Client: What is the target, and where does the antibody sit?

Consultant: It is a cobalamin biosynthesis protein from Bacillales. The antibody Fv covers a site of helices and adjoining loops, where leucines lie among charged side chains.

Client: The target sequence is: MTTWNLKGTKSHLFICNGSSCMRKGGEEVTQAVRDEIGLLGLDEEVHTTRTRCNGRCKDACVVIAYPEGTWYRVDSPEIGRQIVRDMHEPILETHKVYQFVNGEMSPNPAASALVGISKKK

The starting Fv is: VH: QVQLVQSGAEVKKPGASVKVSCKAFGYTFNRYLVHWVRQAPGQGLEWVGWILPSNGYTNYAQKFQGRVTMTRDTSISTAYMELSRLRSDDTAVYYCARLMNPPTGLDIWGQGTMVTVSS VL: DIQMTQSPSSVSASVGDRVTIACRASESVRNFFNWYQQRPGKAPQLLIYAASKLQSGVPSRFSGSGSGTDFTLTINSLQPEDFATYYCQQQNGPTATFGGGTKLEIK

Backbone model:
């Protein structure tokens, strides 16, 4: 049980640990992200949270970056490490499945993102 | 093959600067930390610092803060370590080494660069 | 900074002997701990990583054990090529530190 001092945090990564993401290597992704943060001395700048399902199970493993607002498909530990190193790395563009565009979340065509099931009845 | 090749030996006077290069072959240079480690004659290994080539972030041992600068040129896969205001106790072999992803270690080392600081 | 205390500073042994080298960290480094071998005039070489995993090409007579703060390198049945200096090293976080080294000499 820990209450962290979050002052100075510049990035917050939400790492999906829901059932589908865990079956697709979510624990390995979580460890890789956290190990990279420690390696680079970013513990006070980058905060991570394990979440339950985020509703994008076809994009397992989902990592959400705040304040950027990007939802990533992290299909290997290496992609998790790249997010920590530099979110602007060109290789990440095809992993940004949803992004905010003009105040709305939109699927990113560059990532071949599935739009998903409508919530309307 | 994976290797690190360093620049040749240097002889410097006290107060000068030295810049050692470390060129990487056979792996993706941008993805892994390059560490610098020195060894004075007859002494043990001493960590100097590291650079992350993809973005140029560095971390230096406290002892060298203010005197060492690490840079890189990703277009030629080369890391550099510059040490300024040299003194005789900076005489050492300077190594570069690659760090694989944690919890691994420094798995590829350069051949070393002898830097001699003498009057 | 994490200090790494390595002992002994030197040891004399014969071919065929079993040798152990100890290393203690001033605080937990978990398994972010490595052993290196350095032969005279050569760059160091990674021997053991993650406290206990052998690097590719390292003979099975080498083994590492421990976690947290107390670590041991064991060499079973020493061979002539094992006479070298051994260093421990931690990488638990943004800094690295090496132990003072153990020189292994033939007797």
């Amino acid at each position: 049980m820990t209450t962290w001092n979050l002052k100075g945090t510049k990035s917050h990564l939400f790492i999906c640990n829901g059932s589908s993401c865990m079956r697709k290597g979510g624990e390995e992704v979580t460890q890789a992200v956290r190990d990279e943060i420690g390696l680079l001395g970013l513990d006070e700048e980058v905060h991570t949270t394990r979440t339950r399902c985020n509703g994008r199970c076809k994009d397992a493993c989902v990592v959400i970056a705040y304040p950027e607002g990007t939802w990533y498909r992290v299909d290997s530990p290496e992609i998790g490490r790249q997010i920590v190193r530099d979110m602007h790395e060109p290789i990440l563009e095809t992993h940004k499945v949803y992004q905010f565009v003009n105040g709305e979340m939109s699927p990113n065509p560059a990532a071949s993102a599935l739009v998903g099931i409508s919530k309307k009845k | 093959q994976v290797q690190l090749v360093q620049s040749g030996a240097e002889v410097k006077k006290p107060g000068a600067s030295v810049k050692v290069s470390c060129k990487a072959f056979g792996y993706t240079f941008n993805r892994y930390l390059v560490h610098w480690v020195r060894q004075a004659p007859g002494q043990g290994l001493e960590w100097v610092g590291w650079i992350l080539p993809s973005n140029g972030y560095t971390n230096y041992a406290q002892k060298f803060q203010g005197r060492v600068t690490m840079t890189r040129d990703t277009s030629i896969s080369t890391a550099y370590m510059e040490l300024s205001r040299l003194r005789s106790d900076d005489t050492a072999v300077y190594y570069c080494a690659r760090l694989m992803n944690p919890p691994t270690g420094l798995d590829i080392w350069g051949q070393g660069t002898m830097v001699t600081v003498s009057s | 900074d994490i200090q790494m205390t390595q002992s002994p500073s030197s040891v004399s042994a014969s071919v065929g002997d079993r040798v152990t080298i100890a290393c203690r960290a001033s605080e937990s480094v978990r398994n972010f701990f490595n052993w290196y071998q350095q032969r005279p005039g050569k760059a160091p070489q990674l021997l053991i990583y993650a406290a206990s995993k052998l690097q590719s090409g390292v003979p099975s007579r080498f083994s590492g054990s421990g976690s947290g703060t107390d670590f041991t390198l064991t060499i079973n049945s020493l061979q002539p090529e094992d006479f070298a200096t051994y260093y421990c090293q931690q990488q638990n976080g943004p800094t690295a530190t090496f132990g003072g080294g153990t020189k292994l000499e033939i007797k």

How should I read the positions?

Consultant: HC and LC mark the antibody's heavy and light chains, numbered sequentially rather than by an antibody scheme. The structures are models, so every effect on binding is computed, not measured.

At the start, HC L33, W50, L52, L99 and P102 gather around target L39 and L40, while HC R31 and N55 make polar contacts around target R85. Each variant is compared with the reference, the best design so far.

Client: What does HC N30I do in CDR-H1?

Consultant: It scores below the starting design. The asparagine has no stable contact with the target, and the isoleucine variant cannot be placed reliably, so the contacts don't explain the drop.

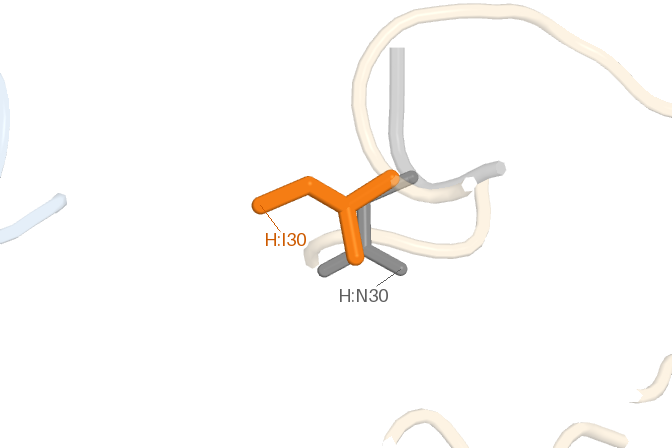
HC N30I, with the old side chain gray and the new one orange; target residues, blue in close-ups, are too distant to appear here. In every panel, a dashed line is a polar contact in that particular model; the text goes by what most predictions agree on, which may be fewer bonds.

Client: And HC N55D/P102E, in CDR-H2 and CDR-H3?

Consultant: The calculation strongly disfavors it. In the reference, HC N55 hydrogen-bonds to the backbone of target R85, and HC P102 rests against target L39. The variant has no dependable pose. A glutamate beside that leucine and the acidic target D35 could be costly, but neither swap is isolated.

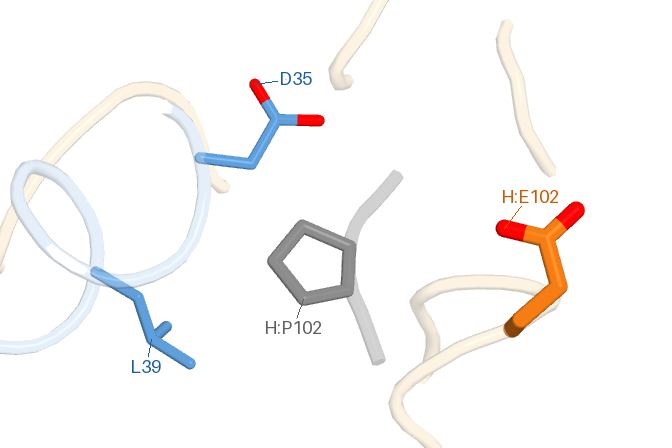
HC P102E with target D35 and L39.

Client: What about HC L99I in CDR-H3?

Consultant: It is predicted to weaken binding greatly. HC L99 lies against target L39, and with isoleucine the complex becomes uncertain. Both side chains are hydrophobic and equal in size, but isoleucine branches nearer the backbone, which suggests that shape matters here.

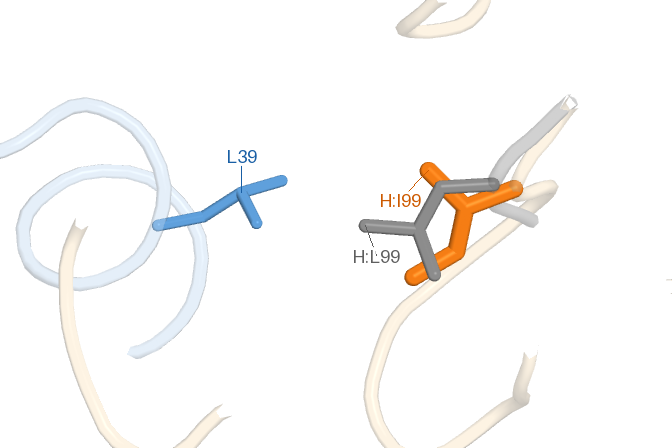
HC L99I with target L39.

Client: How does HC R31D/S54N fare?

Consultant: It scores far below the reference. HC R31, in CDR-H1, forms a salt bridge with target E78 and hydrogen-bonds through its own backbone to target R85. HC S54, in CDR-H2, only grazes target E89. No trustworthy pose emerges for the variant. Aspartate may be repelled by the nearby glutamates, though the pair doesn't establish which swap is responsible.

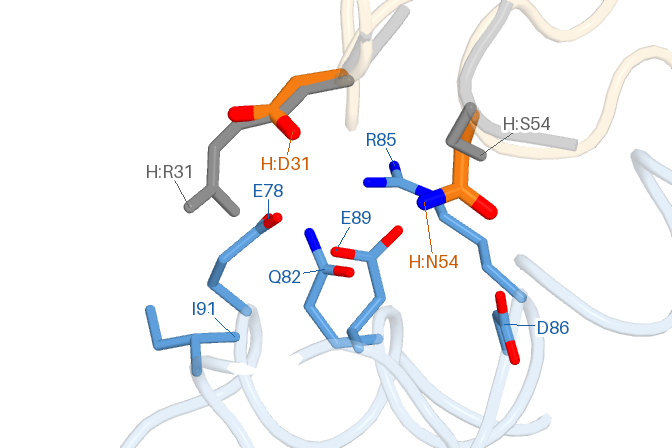
HC R31D/S54N with target E78, R85, D86 and E89.

Client: And HC R31W alone?

Consultant: That is predicted to be deleterious. Tryptophan cannot replace the arginine's salt bridge to target E78, and its own placement is unclear. A bulky, uncharged ring presumably suits this acidic neighborhood less than a flexible, positive side chain.

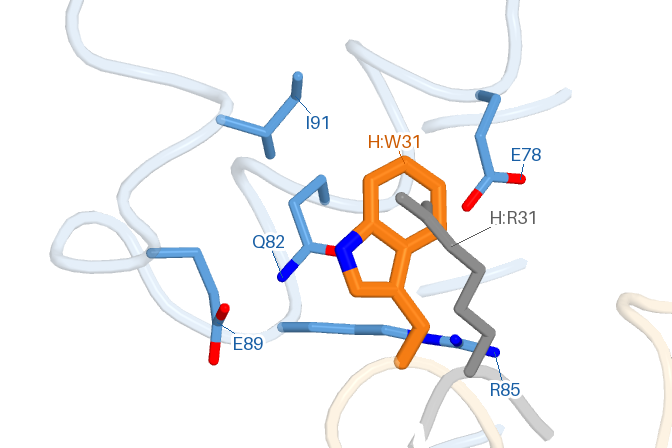
HC R31W with target E78, Q82, R85 and E89.

Client: What happens with HC Y57R in CDR-H2?

Consultant: It is predicted to strengthen binding, and it becomes the reference. The tyrosine makes no lasting contact. Arginine forms a salt bridge with target E45, hydrogen-bonds to the backbone of target L40 and lies along target L42. The gain plausibly comes from using the whole side chain, with a nonpolar stem for packing and a charged tip for polar partners.

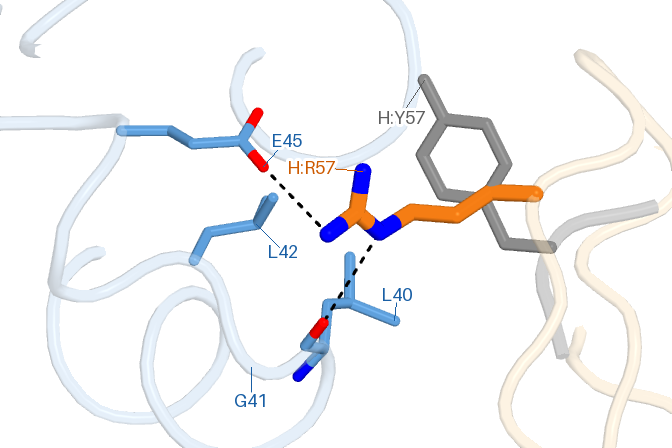
HC Y57R with target L40, G41, L42 and E45.

Client: On that background, what about HC Y32F/N55G?

Consultant: The pair is predicted to be neutral and isn't kept. HC Y32, in CDR-H1, brushes target R85, whereas phenylalanine has no consistent contact. Glycine loses the hydrogen bond from HC N55 to that residue's backbone, and a bond from HC N101 to target R85 also disappears. These bonds seem dispensable, unless the swaps offset each other.

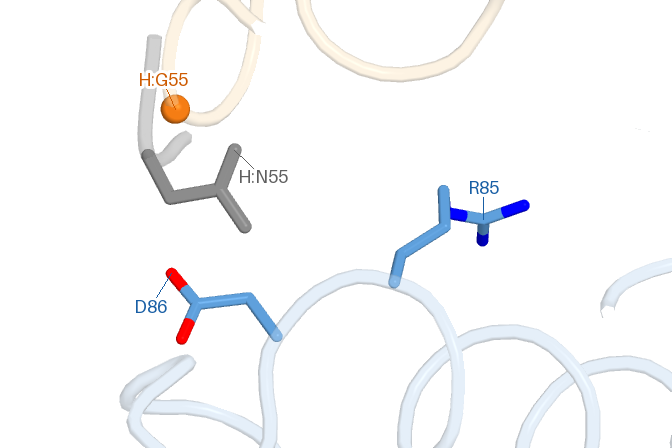
HC N55G with target R85 and D86.

Client: How does HC R31K compare?

Consultant: It scores about level with the reference, so arginine stays. In this reference, HC R31 shows only its backbone hydrogen bond to target R85. Lysine keeps that and adds a salt bridge to target E78, while HC N101 loses its bond to target R85. Taken with the tryptophan and aspartate variants, this suggests that positive charge matters more than which residue supplies it.

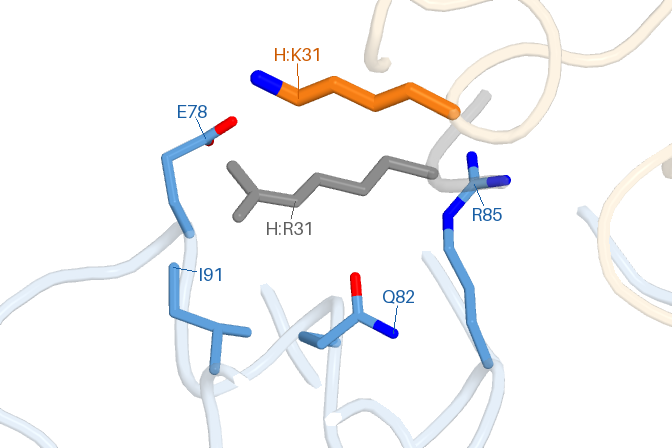
HC R31K with target E78, Q82, R85 and I91.

Client: What does LC G93V do in CDR-L3?

Consultant: It is disfavored by the calculation. Glycine lightly touches target G38 and L39, and valine retains only the slight contact with L39. Elsewhere, HC P102 gains a backbone hydrogen bond to target R81 and LC P94 gains packing against target L39, so the contacts alone don't explain the loss. The loop may need glycine's small size or backbone freedom.

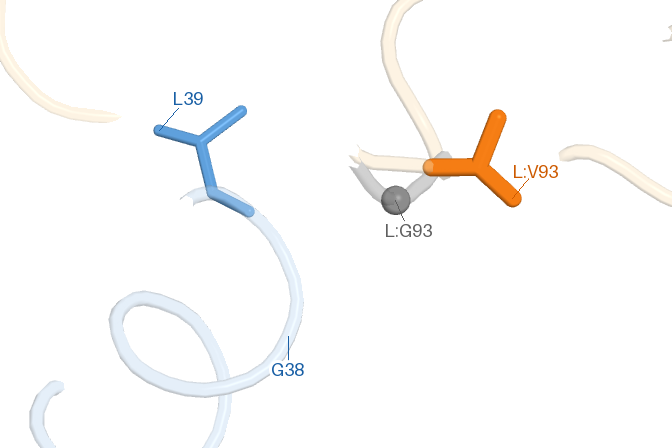
LC G93V with target G38 and L39.

Client: And HC L52I/R57G, both in CDR-H2?

Consultant: Together they are predicted to be highly deleterious. HC L52 nestles against target L40 and R85, while HC R57 engages target L40, L42 and E45. The variant's binding mode is unresolved. Glycine removes the side chain behind the earlier gain, and isoleucine may fit poorly, but their shares can't be separated.

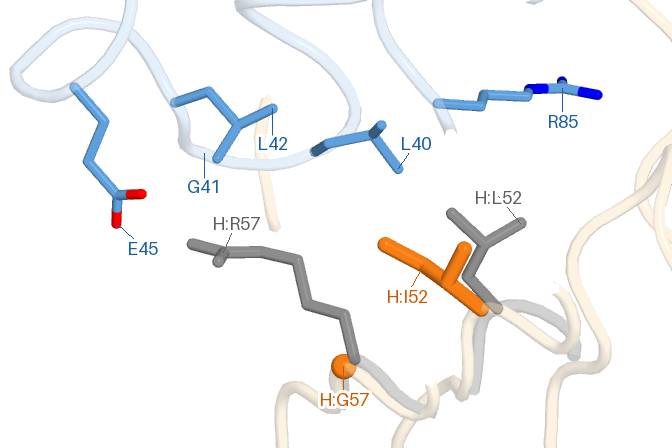
HC L52I/R57G with target L40, L42, E45 and R85.

Client: What about LC P94H?

Consultant: It falls far below the reference. This CDR-L3 proline sits against target G41, where the lack of a side chain allows a close approach. The histidine variant has no reliable pose. Its larger ring may crowd that spot, or the loop may lose the shape that proline imposes.

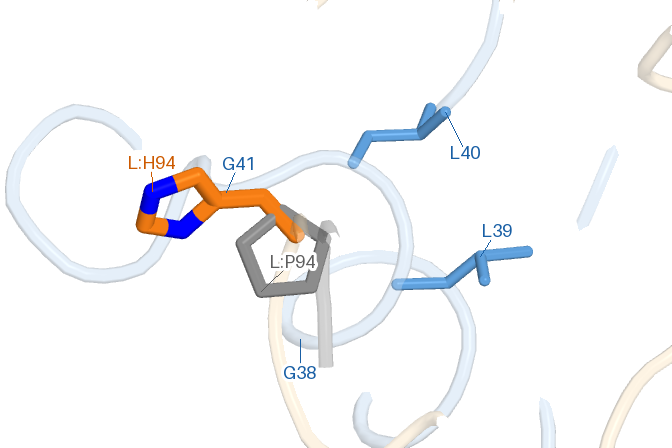
LC P94H with target G38, L39, L40 and G41.

Client: And LC G93F?

Consultant: It is predicted to weaken binding sharply. Glycine's light contact with target G38 and L39 gives way to a complex that can't be modeled with confidence. Phenylalanine fares worse than valine, consistent with there being little room here.

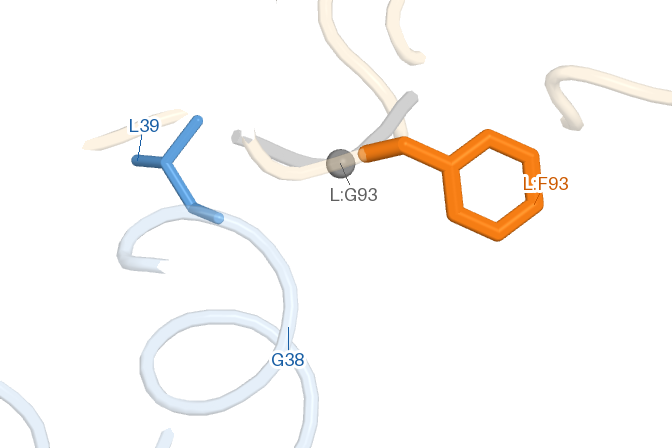
LC G93F with target G38 and L39.

Client: How does HC N30I/S54N do?

Consultant: The calculation favors it, and both swaps join HC Y57R in the reference. HC S54 packs against target E89 in the outgoing reference. Asparagine instead meets target M87 and hydrogen-bonds to the backbone of target R85, as HC N55 gives up its bond there. HC position 30 goes from skimming target E89 to skimming both M87 and E89.

HC N30I alone scores lower, as does HC S54N paired with R31D, but both of those variants lack HC Y57R. The swaps may cooperate around target M87 or depend on the background, so neither earns the credit alone.

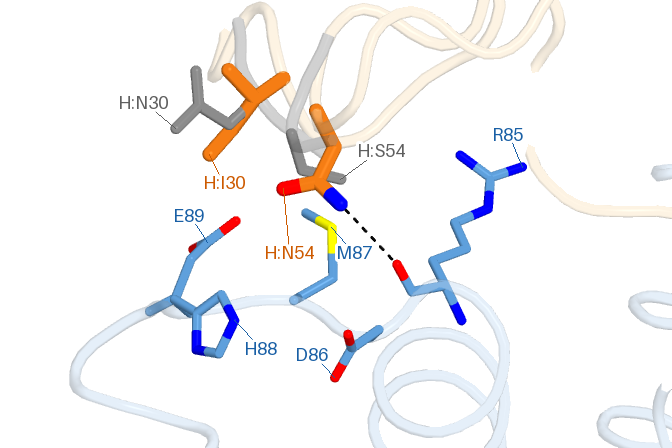
HC N30I/S54N with target R85, M87 and E89.

Client: What does HC L33I do in CDR-H1?

Consultant: It is predicted to be beneficial and is carried forward. Leucine contacts target L39 and L40, whereas isoleucine contacts target L39 and R85. HC P102 and P103 also gain packing against target R81. The changed branching may help CDR-H3 settle against that helix. The same swap is strongly disfavored at HC L99, so its value evidently depends on local geometry.

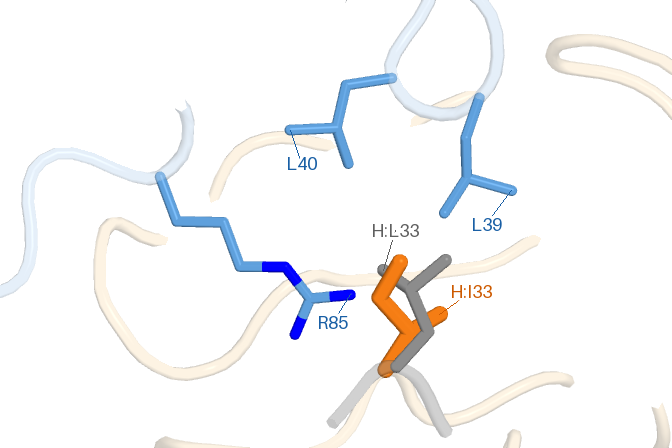
HC L33I with target L39, L40 and R85.

Client: Which design is best overall?

Consultant: The one carrying HC N30I/L33I/S54N/Y57R, with LC unchanged. It scores far above the start, and its interface is predicted with confidence. Its sequence is: VH: QVQLVQSGAEVKKPGASVKVSCKAFGYTFIRYIVHWVRQAPGQGLEWVGWILPNNGRTNYAQKFQGRVTMTRDTSISTAYMELSRLRSDDTAVYYCARLMNPPTGLDIWGQGTMVTVSS VL: DIQMTQSPSSVSASVGDRVTIACRASESVRNFFNWYQQRPGKAPQLLIYAASKLQSGVPSRFSGSGSGTDFTLTINSLQPEDFATYYCQQQNGPTATFGGGTKLEIK

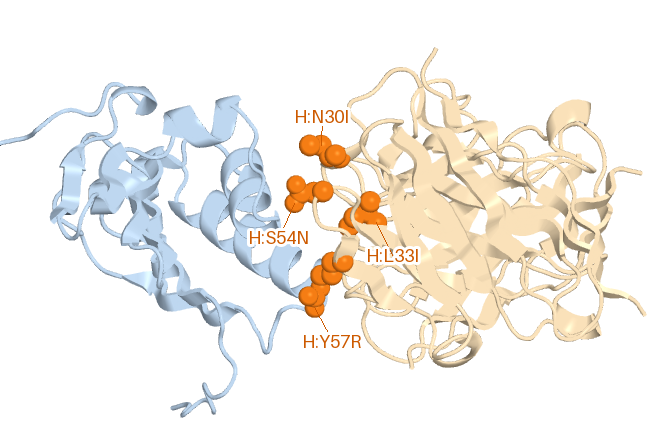
The final complex, with the target pale blue, the binder pale orange and side chains that differ from the start as orange spheres.

Client: So what does this target want from a binder?

Consultant: The predictions favor closely fitted, mostly hydrophobic packing around target L39 and L40, supplied by HC I33, W50, L52, L99 and P103, with LC Q91 alongside. HC P102 and P103 cover target R81.

Around that core they favor positive side chains. HC R57 pairs with target E45, and arginine or lysine suits HC position 31, near target E78 and E89. LC R30 also pairs with target D35, though no variant tests it. HC I30 and N54 are favored together, providing packing against target M87 and a hydrogen bond to the backbone of target R85.

In CDR-L3, the predictions favor keeping LC G93 and P94 over bulkier replacements. They also argue against isoleucine at HC position 99 and tryptophan at HC position 31. With less certainty, because the evidence comes from paired swaps, they argue against stripping the side chain from HC R57 or adding acidic residues near the target's own.